User: The target is the type VI secretion system needle protein Hcp from Aquimarina.

Target sequence: MSFLSKLEIDGHTFILDRCTSAIDQNSDYNGRPNSAPIAGKFTIALRYEKKADLFAEWAVSSTLTKNGKIIFYNNDSMSTLQSMEFKDAYCLHYAQDYDGNSNKPMTIQMVISAKDIKVGVVEYNNNWPTKQ

Starting minibinder: SEARARAERILGQKLEALVSILNAGNYDLFIRLSPIFRRDLEELEVDEGFRERARRLLAEYEARAAAQ

Modelled complex:
Amino acid sequence: MSFLSKLEIDGHTFILDRCTSAIDQNSDYNGRPNSAPIAGKFTIALRYEKKADLFAEWAVSSTLTKNGKIIFYNNDSMSTLQSMEFKDAYCLHYAQDYDGNSNKPMTIQMVISAKDIKVGVVEYNNNWPTKQ
Amino acid sequence: SEARARAERILGQKLEALVSILNAGNYDLFIRLSPIFRRDLEELEVDEGFRERARRLLAEYEARAAAQ
């Protein structure tokens, strides 16, 4: 049984094949946390479609940030299990993947790093340098 | 310097994205995006050896895309 998840970004909606995220803390030599949690990079995968070219444009830009929302639905596909909102995010990695030796569709994988992430009611904010 | 190393790492990641697009056969998207990368390649402060190598690679990729 698979759950529906969607990405809303730039007025578009995409069905996700995969979404993983992590929240990391740096540690000292003794393995103890030594800083506030850092909003982690998260990886998403989706099937290629023409409107997904916006992700390639995002990845190639040095300055473009985007806001978005990922919605994870309950297995009834009508109610929200969890949502993740991100703000001022960069696309750090983009790969368009096609394997002509398989029956699988062309896919896109990307790594996103967001300044601000809200998961449900919990917020994670990075103190990124604002100097240019 | 750290700034140069960071710029070279960022440009490397963007070039990898362009290569993946080309290898997937999405030639129109590659052709549309390569000028954006080329602008950054020429404007950012990077080692000139790095810049020349990236120029050569990009020119090869652009030629491959145009031949399609």

All structures and effects on binding here are computed predictions, not measurements.

Would the binder mutation I10L be expected to raise or lower binding?

Advisor: Neither; predicted binding is about the same. Position 10, in helix 1, makes no lasting contact with the target as either isoleucine or leucine. The starting design remains the incumbent, the best so far, on which each step builds.

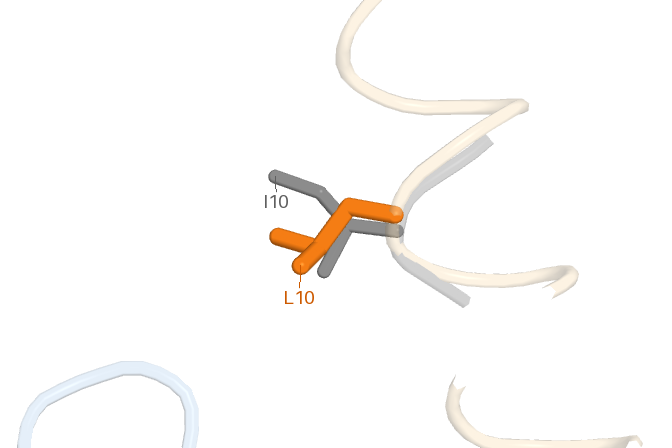
I10L, with no target residue near enough to draw; close-ups show old side chains in gray, new ones in orange and target residues in blue. The close-ups each come from a single predicted structure, whose polar contacts are dashed; the text follows the consensus of the predictions, so the two can differ.

User: Is predicted binding lower or higher after K14R+I36E?

Advisor: Much lower, so the incumbent stays. In helix 1, K14 hydrogen-bonds to the target's backbone at A59, V60 and S61, while I36 in helix 2 rests against target V60. The variant has no reliably modelled placement. Arginine may fit those backbone groups poorly, or glutamate may be unwelcome beside valine; this step cannot separate the two.

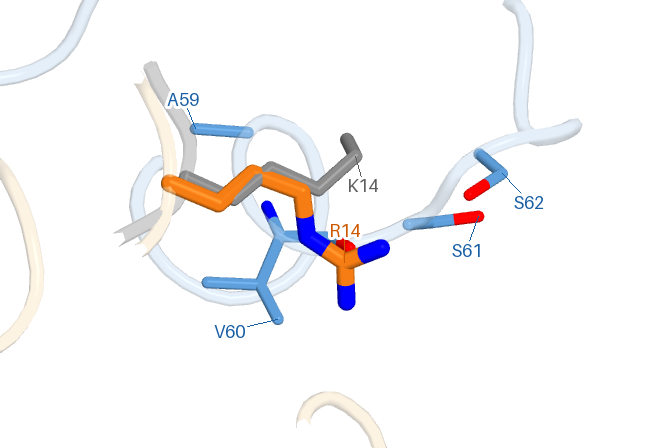
K14R, overlaid on the earlier design's pose, with target A59, V60, S61 and S62.

User: Assess whether I21T+L44M is likely to gain or lose affinity.

Advisor: It is predicted to lose affinity and is dropped. I21 in helix 1 lies against target Y94, whereas the smaller, polar threonine only grazes target A56, Y94 and Q96. Loop position 44 has no steady contact before or after, so weaker packing at 21 is the likelier cause, though it is not isolated.

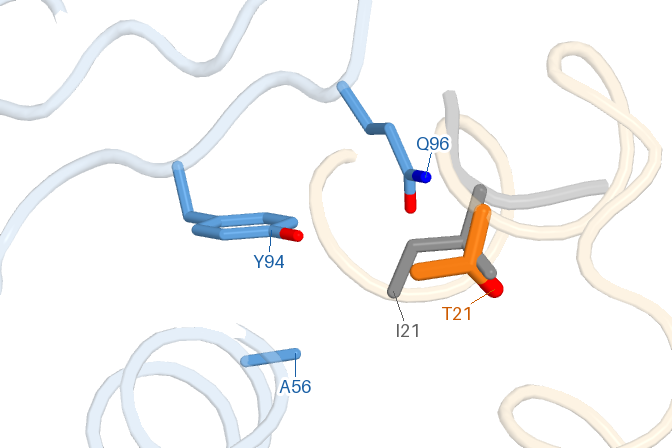
I21T with target A56, Y94 and Q96.

User: Assess whether L29V damages binding.

Advisor: It does; predicted binding suffers, and leucine stays. From helix 2, L29 reaches both D53 and A56 on a target helix. Valine keeps only D53, presumably because it is too short to span both.

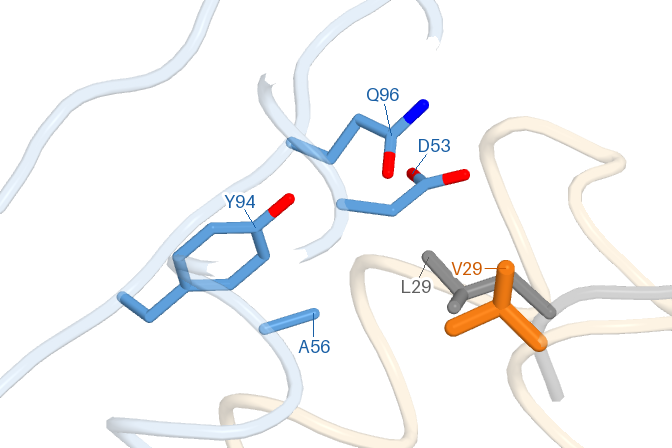
L29V with target D53, A56, Y94 and Q96.

User: Relative to the incumbent, would F37W+D40Q raise or lower binding?

Advisor: It is expected to raise it, making this the new incumbent. In helix 2, D40 hydrogen-bonds to target S62. Glutamine keeps that bond, adds bonds to the target's backbone at V60 and S62, and nestles against S61 and S62, although binder K14 loses its bond to the V60 backbone. Position 37 only brushes target V60 with either ring. The longer, neutral amide, able to donate and accept hydrogen bonds, plausibly explains the gain, but tryptophan may contribute.

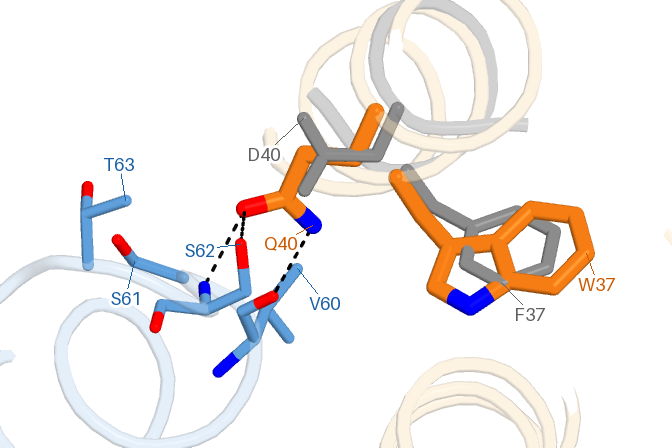
F37W+D40Q with target V60, S61, S62 and T63.

User: Is binding lower or higher after K14L+R32Q?

Advisor: Far lower in the prediction, so neither is kept. K14 now hydrogen-bonds to the target's backbone at A59 and C91, and R32 in helix 2 forms salt bridges with target D53 and E57. Leucine's side chain cannot hydrogen-bond and glutamine has no charge. Either loss could explain why no dependable complex emerges.

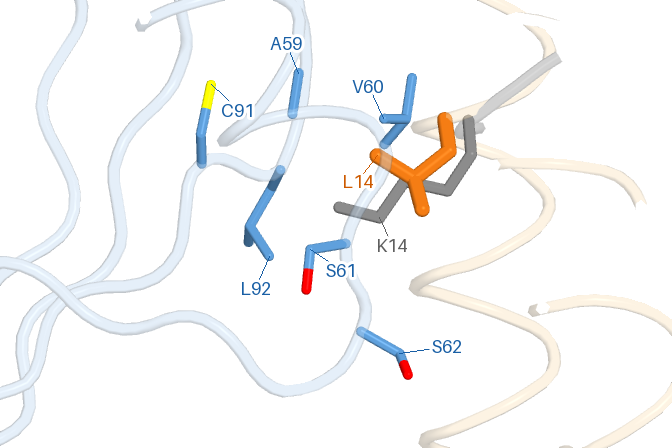
K14L with target A59, V60, S61, S62, C91 and L92.

User: Is L33Y+Q40V likely to gain or lose affinity?

Advisor: It is expected to lose a great deal, and the incumbent holds. L33 in helix 2 sits against target A56, E57 and V60. Tyrosine may crowd that patch, while valine lacks the amide that links Q40 to the target's loop. The variant's position is uncertain, and either mutation could be responsible.

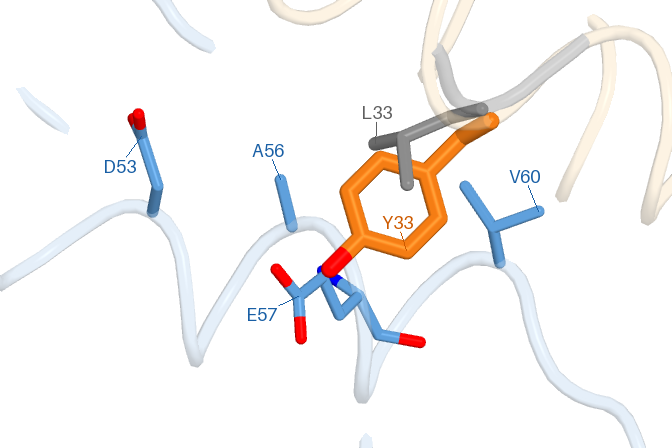
L33Y, overlaid on the earlier design's pose, with target D53, A56, E57 and V60.

User: Does S20E+N26I damage binding?

Advisor: It does; modelled binding suffers badly, and both are discarded. S20 in helix 1 touches target A95 and hydrogen-bonds to the Q96 backbone, while N26 in the binder's loop bonds to target Y48. The variant finds no convincing placement. Glutamate may be too large for serine's spot, and isoleucine cannot replace asparagine's hydrogen bond.

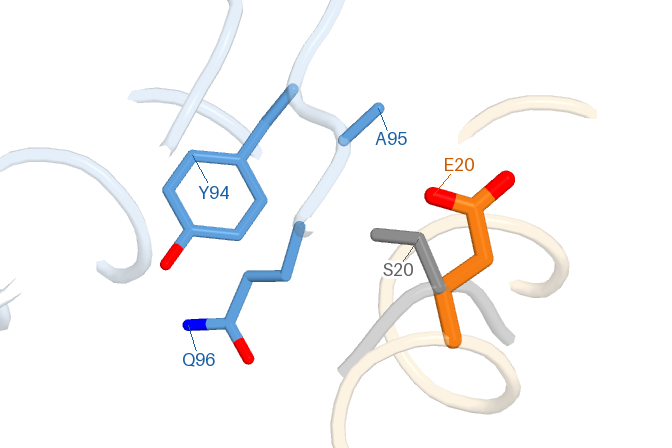
S20E with target Y94, A95 and Q96.

User: Would Q13R+I21E be expected to raise or lower binding?

Advisor: Lower it sharply, by the prediction, so the incumbent stands. Q13 in helix 1 only skims target L92 and H93, whereas I21 presses against target Y94. Putting a charge into that hydrophobic contact seems the larger problem, but without a trustworthy bound structure, arginine cannot be cleared.

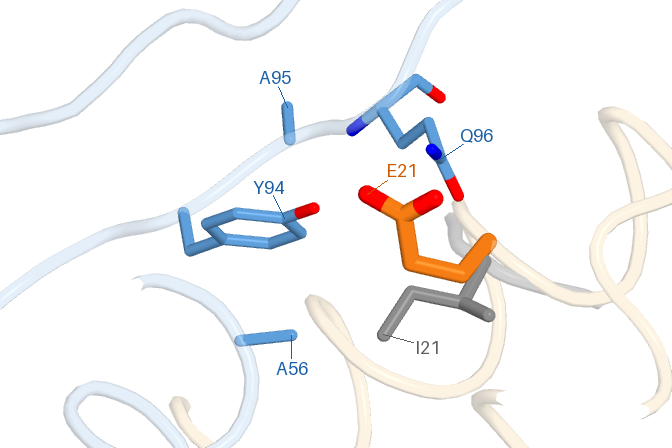
I21E, overlaid on the earlier design's pose, with target A56, Y94, A95 and Q96.

User: Is predicted binding lower or higher after I21M+L33F?

Advisor: Much lower, and the pair is dropped. Both side chains remain hydrophobic, yet the binder no longer docks reliably, suggesting that shape matters. Methionine may fit target Y94 less well than isoleucine, or the rigid ring at 33 may crowd target A56, E57 and V60.

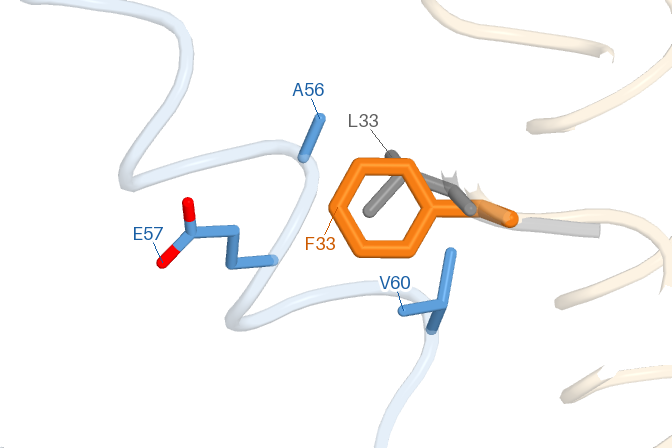
L33F with target A56, E57 and V60.

User: Assess whether L33Y alone is likely to gain or lose affinity.

Advisor: It is predicted to lose heavily and is set aside. Even with Q40 intact, no clear binding arrangement appears, so tyrosine alone suffices for a loss like that of L33Y+Q40V. Its bulky ring probably cannot fit where leucine meets target A56, E57 and V60.

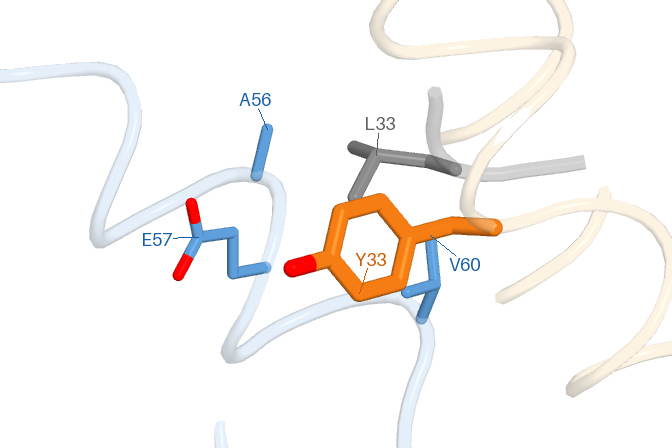
L33Y with target A56, E57 and V60.

User: Assess whether L33M damages binding.

Advisor: It doesn't; predicted binding improves, and L33M joins F37W+D40Q in the incumbent. Methionine keeps leucine's contacts with target A56 and E57 but gives up V60, so the contacts alone do not explain the gain. A flexible, unbranched chain may settle more easily against this helix than leucine or a ring.

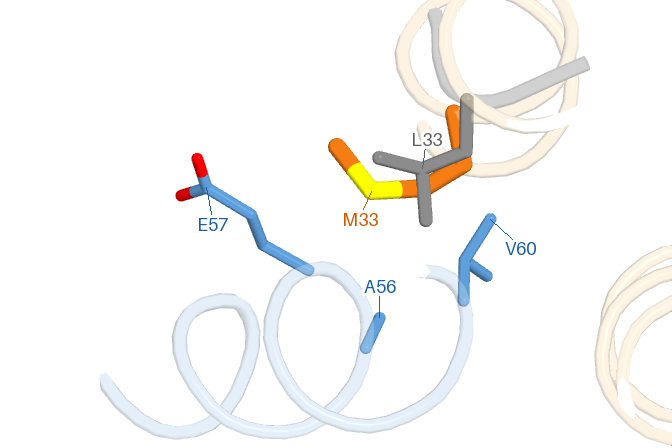
L33M with target A56, E57 and V60.

User: Relative to the incumbent, would L18A raise or lower binding?

Advisor: It is expected to lower it greatly, so leucine stays. L18 in helix 1 leans on target V60, and with alanine the complex is no longer modelled with confidence. A methyl group is probably too short to maintain that hydrophobic contact.

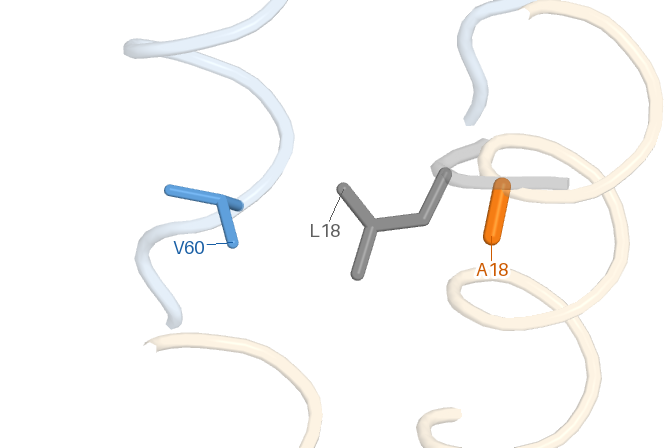
L18A with target V60.

User: Is binding lower or higher after W37F+Q40P?

Advisor: Predicted binding is lower, and the incumbent is unchanged. Position 37 still only brushes target V60. Proline loses glutamine's hydrogen bonds to target V60 and S62 and scarcely reaches S62, while binder K14 gains a bond to the target's S61 backbone. The missing amide is the likely cost, although the ring changes too.

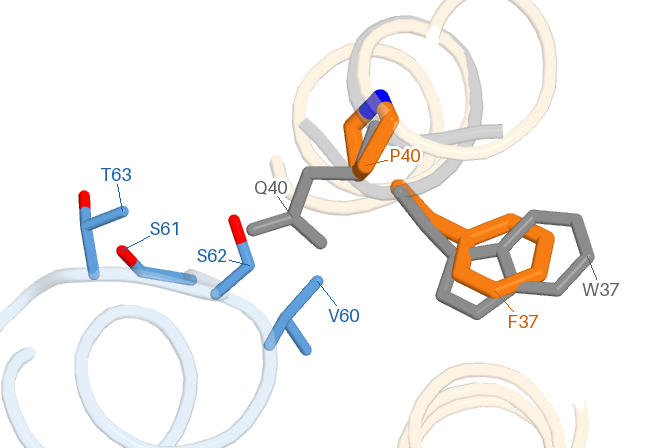
W37F+Q40P with target V60, S61, S62 and T63.

User: Is Q40K likely to gain or lose affinity?

Advisor: A large loss is predicted, so glutamine stays. Lysine makes only glancing contact with target S62, the hydrogen bonds from position 40 vanish, and binder L18 loses its contact with target V60. With W37 unchanged, this supports a role for glutamine itself. The disturbance at L18 may be why this variant fares worse than the one with proline.

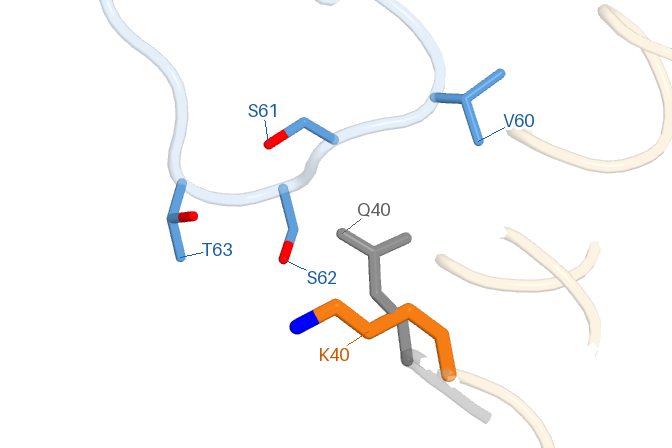
Q40K with target V60, S61, S62 and T63.

User: Does S20W damage binding?

Advisor: It does; computed binding suffers severely, and serine stays. S20 fits against target A95 and bonds to the Q96 backbone, whereas the tryptophan variant cannot be placed reliably. Together with S20E+N26I, this suggests there is little room beside the target's strand.

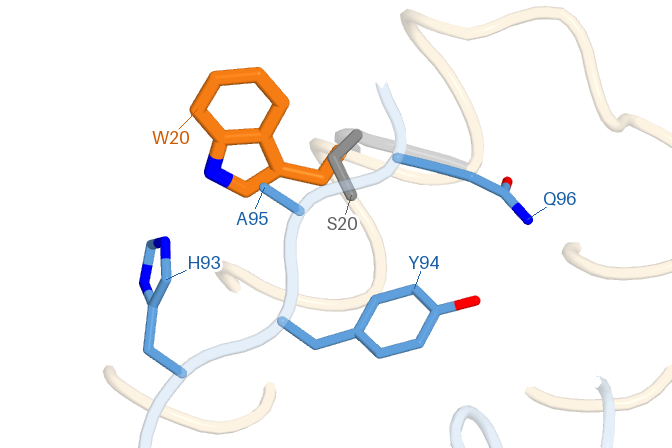
S20W with target H93, Y94, A95 and Q96.

User: Which design is best overall, and what does this target want from a binder?

Advisor: The best carries L33M+F37W+D40Q. It is predicted to bind far better than the start, with a confidently modelled interface.

Final sequence: SEARARAERILGQKLEALVSILNAGNYDLFIRMSPIWRRQLEELEVDEGFRERARRLLAEYEARAAAQ

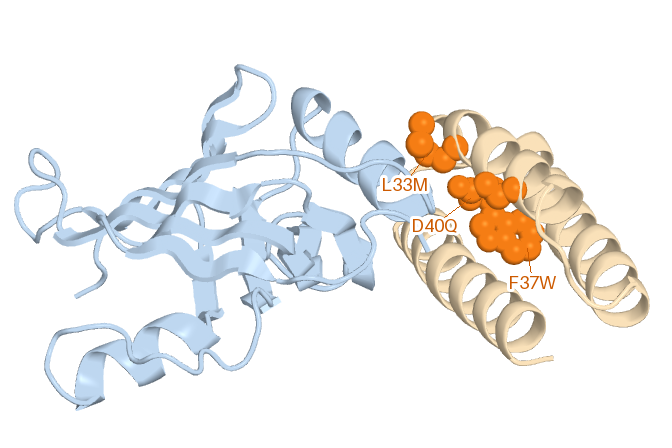
The whole final complex, with the target pale blue, the binder pale orange and side chains that differ from the start as orange spheres.

The predictions favor well-fitted hydrophobic side chains on the binder: L18 against target V60, I21 against target Y94, L29 across target D53 and A56, and flexible M33 against target A56 and E57.

Around these, they favor polar groups that reach the target's backbone: the amide of binder Q40 at V60 and S62, and the small binder S20 at Q96. Binder K14, N26, R32 and I36 also seem worth keeping, for backbone hydrogen bonds, a bond to target Y48, a salt bridge to target D53 and contact with target V60, respectively. The evidence for those four and for I21 comes only from paired mutations, and W37's own contribution is unresolved.

The predictions disfavor shortening binder positions 18 or 29, adding bulk at 20, replacing the glutamine at 40 and putting tyrosine at 33. Phenylalanine at 33 and polar or charged residues at 21 are probably best avoided too.